Researcher: An arginine in a loop of the target, a cyanobacterial DUF433 domain-containing protein, meets a cluster of acidic and polar side chains on our nanobody.

The target sequence is MNTQLANSLAEAVSALSLEDFQAFQAALLEHMVRKTPGVAGGHACVRNTRIAVWTLISLAQQGADDEGLVRNFPGLTPFDLLAVRVYYQAHQTEIDGLIASHHSEDAWDAV

The starting nanobody is QVQLVESGGGLVQAGGSLRLSCAASGFTSRILYLHWYRQAPGKEREWVAAIEWGNGDTHYADSVKGRFTISRDNAKNTVYLQMNSLKPEDTAVYYCNVEALRRPYGDEDYWGQGTQVTVSS

This is the structural model for those sequences.
Amino acid sequence: MNTQLANSLAEAVSALSLEDFQAFQAALLEHMVRKTPGVAGGHACVRNTRIAVWTLISLAQQGADDEGLVRNFPGLTPFDLLAVRVYYQAHQTEIDGLIASHHSEDAWDAV
Amino acid sequence: QVQLVESGGGLVQAGGSLRLSCAASGFTSRILYLHWYRQAPGKEREWVAAIEWGNGDTHYADSVKGRFTISRDNAKNTVYLQMNSLKPEDTAVYYCNVEALRRPYGDEDYWGQGTQVTVSS
């Protein structure tokens, strides 16, 4: 862990004007949600993980809380969940469509 | 016990075809995606194709588009990879991989043992 780098970045970000802070937030969120061919059907995922935004939103709608999600998806952080919710607010049609196209109530046994 | 069993690999001449199968059994988790990956000697494993379990949508790597087709048996939890117009560069061990979700949360990742495909020039 590079604590000096982390503190330097936080100091820089906290000193931004309102306009520049908003631009930083938009840029950061573009890095936190990515669509990668071959990963989760090419759908929006958290950073470089295989954890799809639609999956997390679907689980939250079924009652999963943030603490449970972070505990049970290795590599997921509370900050990732913030980015997921912001993405969803901006892309509801995309994410709702994916959720509706996948049936979450069916049995999981492959045979 | 979760099992993924690939079959259908073999030796074929360039321009030929093979059909790989991946039989999935024993899942207590919701299957989200089934992928085919391949790994040639001395190379990194690469993604080839995927099918979304819930809606049947299919996706392909650029290197195989138009030549390979992934499909699922309606009556069975078996997925196929039809490989046409095979080239020597398709030579690899092919793996099926299942990404599954345990409700209400948690992801699970399962791999088969692989099946060898060899395409002679």
């Amino acid at each position: 862990m590079n604590t000096q780098l982390a503190n330097s970045l936080a100091e820089a970000v906290s000193a931004l004007s309102l306009e520049d802070f908003q631009a930083f937030q938009a840029a950061l969120l573009e890095h936190m949600v990515r669509k990668t061919p071959g990963v989760a059907g090419g759908h929006a995922c958290v950073r470089n993980t295989r954890i799809a935004v639609w999956t997390l939103i679907s689980l939250a709608q079924q009652g999963a809380d943030d603490e449970g999600l972070v505990r049970n998806f290795p590599g997921l952080t509370p900050f990732d969940l913030l980015a997921v919710r912001v993405y969803y607010q901006a892309h509801q049609t995309e994410i709702d469509g994916l959720i509706a196209s996948h049936h979450s109530e069916d049995a999981w046994d492959a045979v | 016990q979760v099992q993924l069993v690939e079959s259908g690999g073999g030796l074929v001449q360039a321009g030929g075809s093979l059909r790989l199968s991946c039989a999935a059994s024993g899942f207590t988790s919701r299957i989200l995606y089934l992928h085919w990956y391949r790994q040639a000697p001395g190379k990194e494993r690469e993604w080839v194709a995927a099918i979304e379990w819930g809606n049947g949508d299919t996706h392909y790597a650029d290197s195989v588009k138009g030549r390979f087709t992934i499909s699922r048996d309606n009556a069975k939890n078996t997925v196929y990879l039809q490989m046409n117009s095979l080239k020597p560069e398709d030579t690899a061990v092919y793996y099926c991989n299942v990404e599954a979700l345990r409700r209400p949360y948690g992801d699970e990742d399962y791999w088969g043992q692989g099946t060898q495909v060899t395409v002679s020039s």

Modeller: That is target R50, numbering each chain sequentially rather than by an antibody scheme. All structures and binding outcomes here are computed predictions, not measurements.

Researcher: The first trial is L32I+E99D. Binder L32 in CDR1 rests against target W54, and E99 in CDR3 lies along R50, forming a salt bridge. Is the variant predicted to bind more strongly?

Modeller: No, more weakly, and its placement is too uncertain to read contacts. A shorter acid or an earlier branch might fit poorly, but either could be responsible.

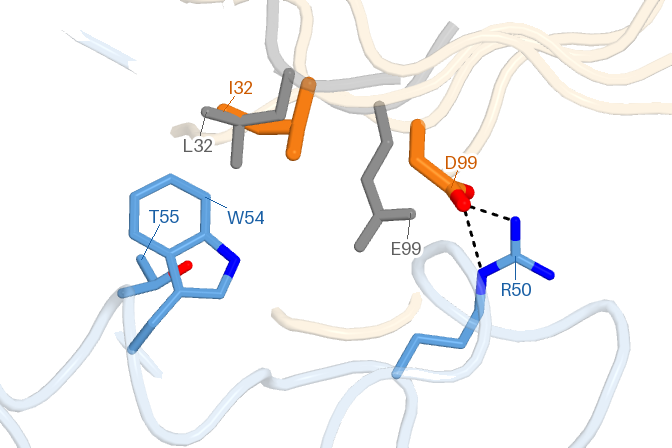
L32I+E99D near target R50, W54 and T55, with old side chains gray, new ones orange and target residues blue. Each close-up shows one of several predicted models, with close polar atoms joined by dashes; the text counts only contacts that most of the models share.

Researcher: Take G54R+R102S. Binder G54 in CDR2 grazes target S101 and H102, while R102 in CDR3 has no steady partner. Does this help or harm predicted binding?

Modeller: It helps, and becomes the parent. R54 lies against target H102 and forms salt bridges with D106 and D109, although binder R30 leaves target E105. S102 has no steady partner either. Reaching that acidic loop is the likely benefit, but the replacements aren't separated.

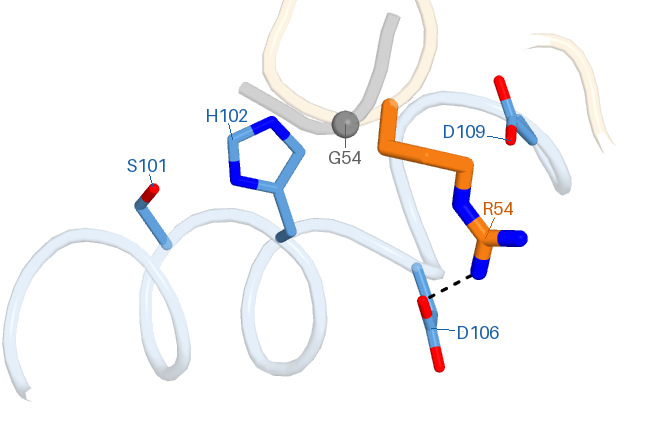
G54R beside target S101, H102, D106 and D109.

Researcher: Binder E52 in CDR2 hydrogen-bonds to target H43 and H102. Imagine changing only that, with E52K. How would affinity compare?

Modeller: It is predicted to be far lower than the parent's, with no reliable pose. Glutamate can accept hydrogen bonds from histidines, whereas lysine's charged tip only donates, which probably mismatches this spot.

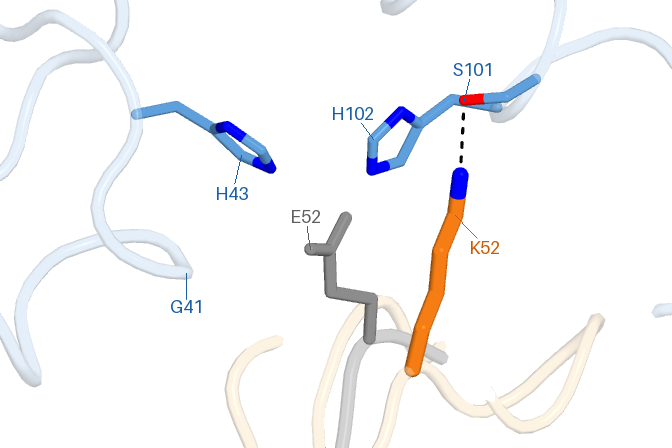
E52K near target G41, H43, S101 and H102.

Researcher: Binder Y105 in CDR3 spreads over target L59, A64, G68, L69 and N72. Is Y105T a gain in affinity?

Modeller: No, predicted affinity falls, and the complex is uncertain. Threonine is presumably too small to cover this largely helical patch as a ring does.

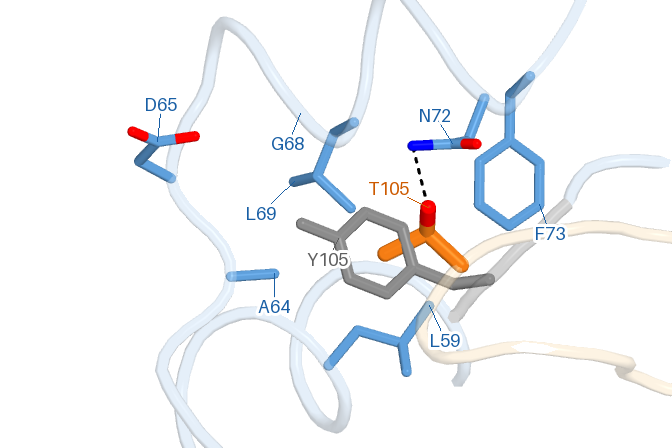
Y105T facing target L59, A64, G68, L69 and N72.

Researcher: In R54Q+P104V, binder R54 starts out against target H102, D106 and D109, while P104 in CDR3 has no lasting contact. Does the pair favour or disfavour binding?

Modeller: The prediction strongly disfavours it and gives no dependable pose. Glutamine cannot form salt bridges, and losing proline may loosen CDR3. Either could contribute.

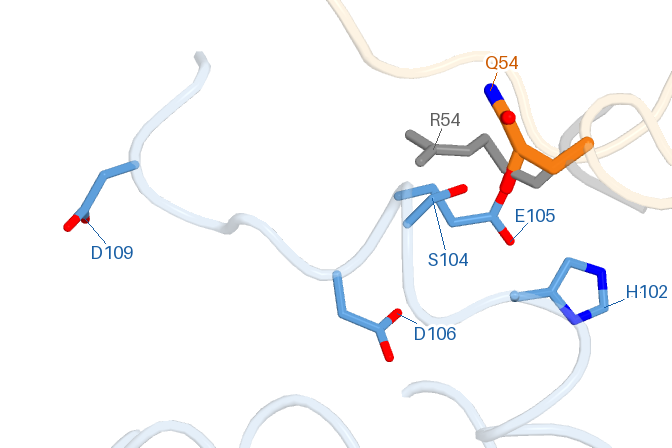
R54Q near target H102, S104, D106 and D109.

Researcher: Binder D107 in CDR3 forms a salt bridge with target R50 and touches F73. What affinity change is expected for D107L?

Modeller: A large increase, making this the parent. L107 nestles against target R50, I51 and F73. Binder H35 regains a hydrogen bond to R50 and framework W47 reaches target P37, while binder D109 loses its bridge to R50 and L101 leaves target L59. I infer that covering this greasy patch, including the arginine's hydrocarbon stem, is worth more than the lost charge pairs.

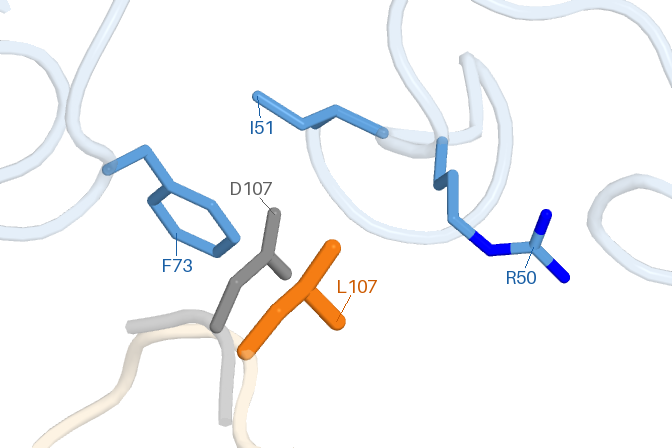
D107L among target R50, I51 and F73.

Researcher: Consider S29H+E52L. Binder S29 in CDR1 skims target D109, and E52 bonds to H43 and H102. Is stronger binding predicted?

Modeller: No, much weaker, and no trustworthy arrangement emerges. Leucine cannot hydrogen-bond to the histidines, which fits the E52K result, though H29 may share responsibility.

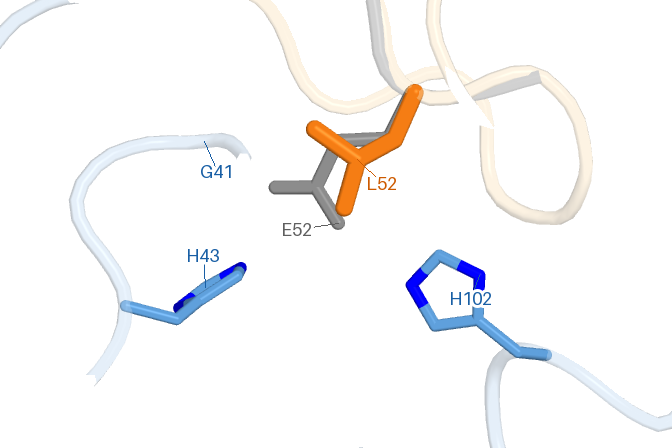
E52L near target G41, H43 and H102, with the variant laid onto the earlier design's pose.

Researcher: Does L101M+S102G help or harm? In CDR3, binder L101 touches target T55, and S102 holds nothing steadily.

Modeller: It helps in the prediction and is carried forward as the parent. M101 leans on target F73, while G102 stays unengaged. Binder F27 and Y33 lose hydrogen bonds to the backbone of target V111 and A40, respectively. Flexible methionine may suit the aromatic ring, or glycine may ease the loop's turn.

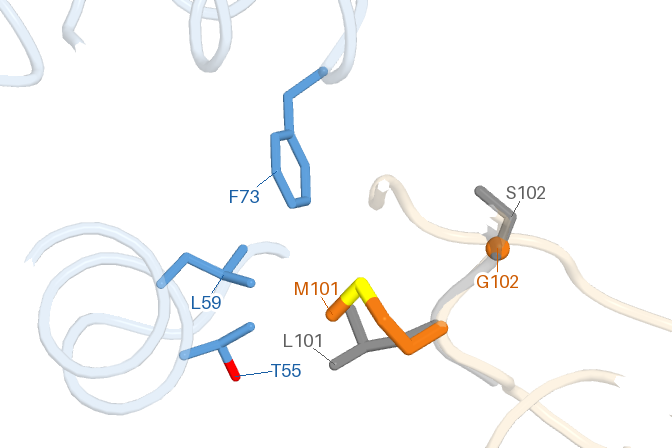
L101M+S102G near target T55, L59 and F73.

Researcher: Binder Y105 now covers target F73 along with its earlier patch. How would a version differing only by Y105S compare?

Modeller: Its expected affinity is lower. Serine only brushes target N72, and binder Y33's added contacts with A40 and G41 don't appear to compensate. As with threonine, keeping a hydroxyl seems no substitute for the ring.

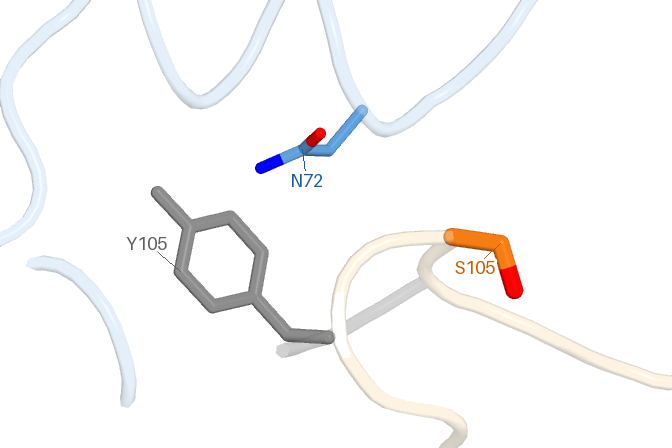
Y105S beside target N72, with the old binder laid onto the new pose.

Researcher: Is R54G+E99D a gain? Binder R54 touches target H102, bonds to the S104 backbone and pairs with D109. E99 lies along R50 and pairs with it.

Modeller: No, predicted affinity drops sharply. G54 scarcely reaches target S101 and H102. D99 keeps the salt bridge but loses the close packing, while binder Y37 bonds to R50 and Y33 meets G41. Both shortened residues give up contact, so the loss can't be assigned to one.

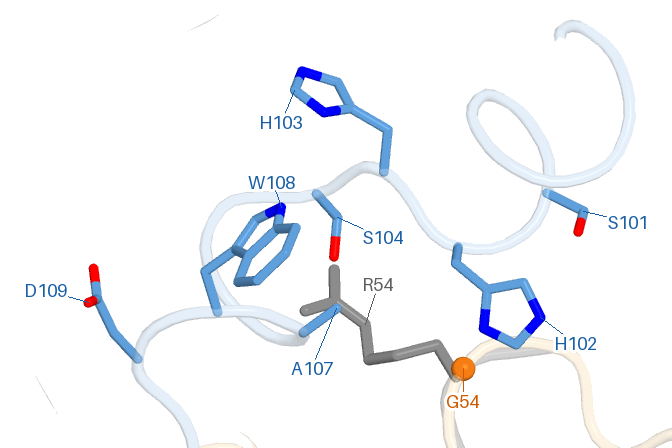
R54G near target S101, H102, S104 and D109.

Researcher: In CDR3, binder R103 has no regular partner, and G106 lightly touches target N72 and F73. Does R103I+G106M favour binding?

Modeller: It is predicted to disfavour it. I103 finds no partner, and M106 only grazes N72. Binder L107 loses target R50, and R30 loses its bond to the H102 backbone. The added hydrophobic groups may disturb the loop without finding a surface to cover.

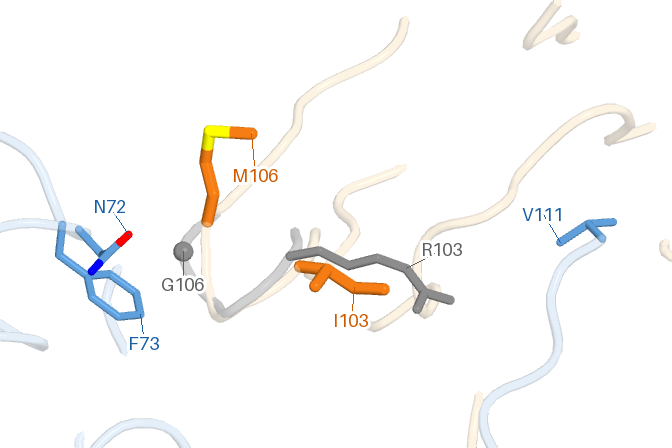
R103I+G106M with target N72, F73 and V111.

Researcher: What change is expected for P104W+G106A? Both binder residues skim target N72, and G106 also skims F73.

Modeller: A large predicted decrease. Both new residues still only skim N72. Binder Y33 regains its bond to target A40, but Y105 loses G68, W47 loses P37, and E99 no longer lies snugly along R50. Proline and glycine may shape the turn that presents Y105.

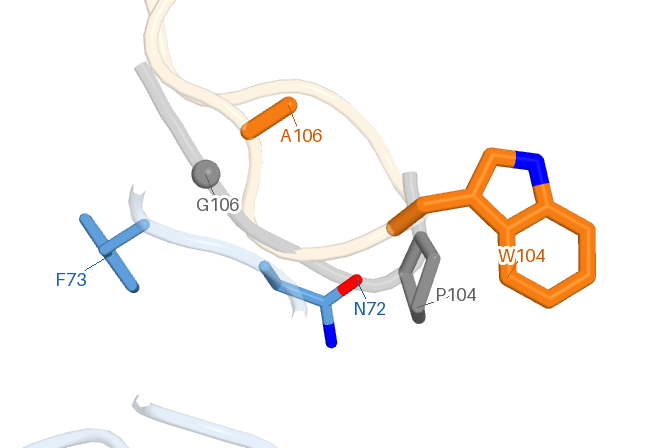
P104W+G106A beside target N72 and F73.

Researcher: In CDR2, binder G56 lacks a steady contact, and H59 rests on target G41, bonding to its backbone. Is G56V+H59Q predicted to bind more strongly?

Modeller: No, more weakly. V56 stays unengaged, yet Q59 bonds to the backbone of target G38, G41 and G42, and binder F27 and Y33 regain contacts. Binder R54 does lose its bridge to target D109, but the contacts don't clearly explain the result.

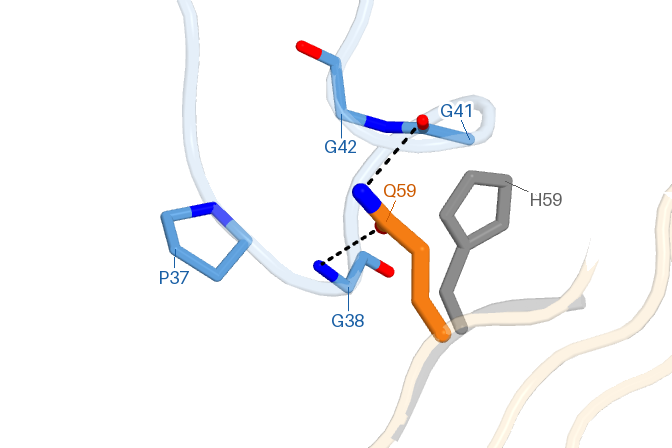
H59Q beside target P37, G38, G41 and G42.

Researcher: Binder F27 in CDR1 just brushes target A110 and V111. Does F27L help or harm?

Modeller: Neither, really, in the prediction, so the parent stays. L27 has no steady contact. Binder E52 and P104 gain contacts, while R30, R54 and M101 lose some, including the bridge from R54 to target D109. Position 27 seems peripheral, and that bridge alone may not be decisive.

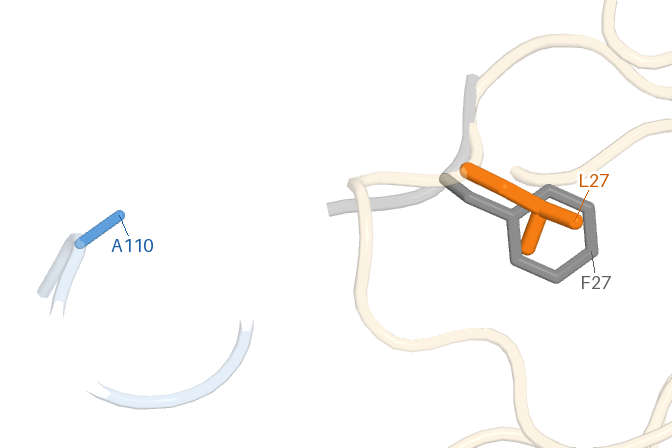
F27L near target A110.

Researcher: Imagine only P104N, replacing the binder proline that grazes target N72. How would affinity compare?

Modeller: It is modelled as lower. N104 makes a backbone hydrogen bond to N72, and binder Y33 meets G41, but Y105 loses target A64, G68 and L69. This single replacement supports the idea that proline positions the tyrosine.

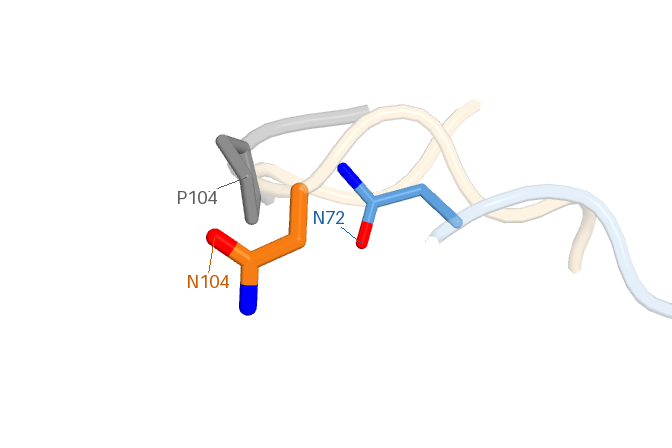
P104N beside target N72.

Researcher: Binder L107 sits against target R50, I51 and F73. Is L107R a gain?

Modeller: No, it reduces predicted affinity. R107 still touches R50 and F73, but loses I51 and brings positive charge near R50. Binder M101 leaves F73, and R54 takes over R30's bond to the target H102 backbone. Repulsion is plausible, and since aspartate also trails leucine, this spot seems to prefer a nonpolar residue.

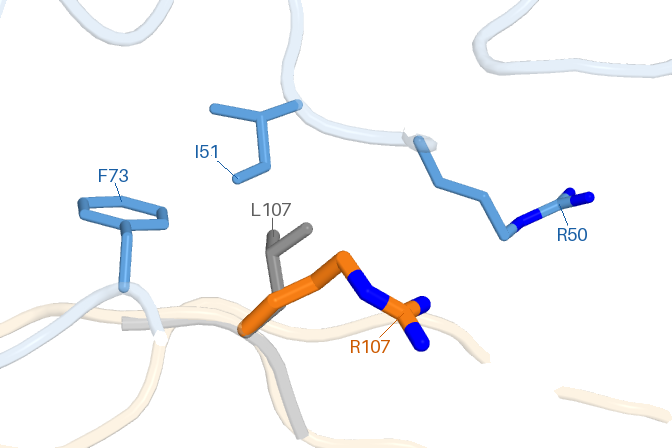
L107R among target R50, I51 and F73.

Researcher: Which design is best overall?

Modeller: The one carrying G54R+L101M+R102G+D107L relative to the start. It is predicted to bind far better, with a confidently modelled interface.

Its sequence is QVQLVESGGGLVQAGGSLRLSCAASGFTSRILYLHWYRQAPGKEREWVAAIEWRNGDTHYADSVKGRFTISRDNAKNTVYLQMNSLKPEDTAVYYCNVEAMGRPYGLEDYWGQGTQVTVSS

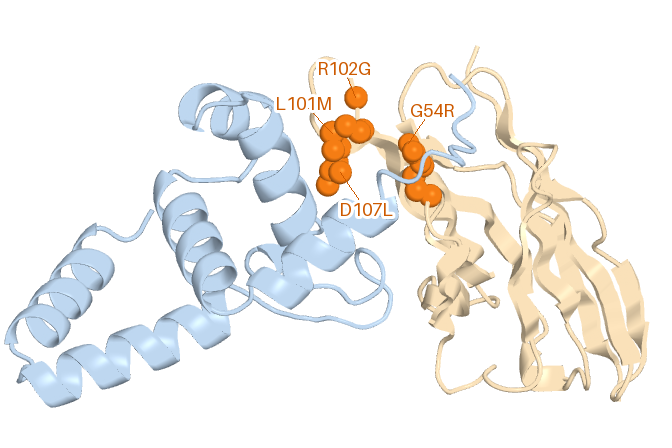
The final complex, with the target pale blue, the binder pale orange and side chains differing from the start as orange spheres.

Researcher: So what does this target want from a binder?

Modeller: Around target R50, the predictions favour binder E99 for the salt bridge, H35 for a hydrogen bond, and nonpolar L107 reaching on to I51 and F73. M101 also meets F73, though its benefit isn't separated from G102's. Position 105 wants a broad ring over the patch around target L59 and L69, apparently supported by P104 and perhaps G106.

In CDR2, they favour an acceptor, E52, for target H43 and H102, and probably a long positive side chain, R54, toward the acidic tail. Binder R30 also pairs with target D109, while Y33, W47 and H59 line the loop from P37 to G41, and framework R72 and N74 meet W108.

The predictions argue against charge at binder position 107, small residues at 105, lysine at 52, and extra bulk or hydrogen bonds that come at the cost of seating Y105.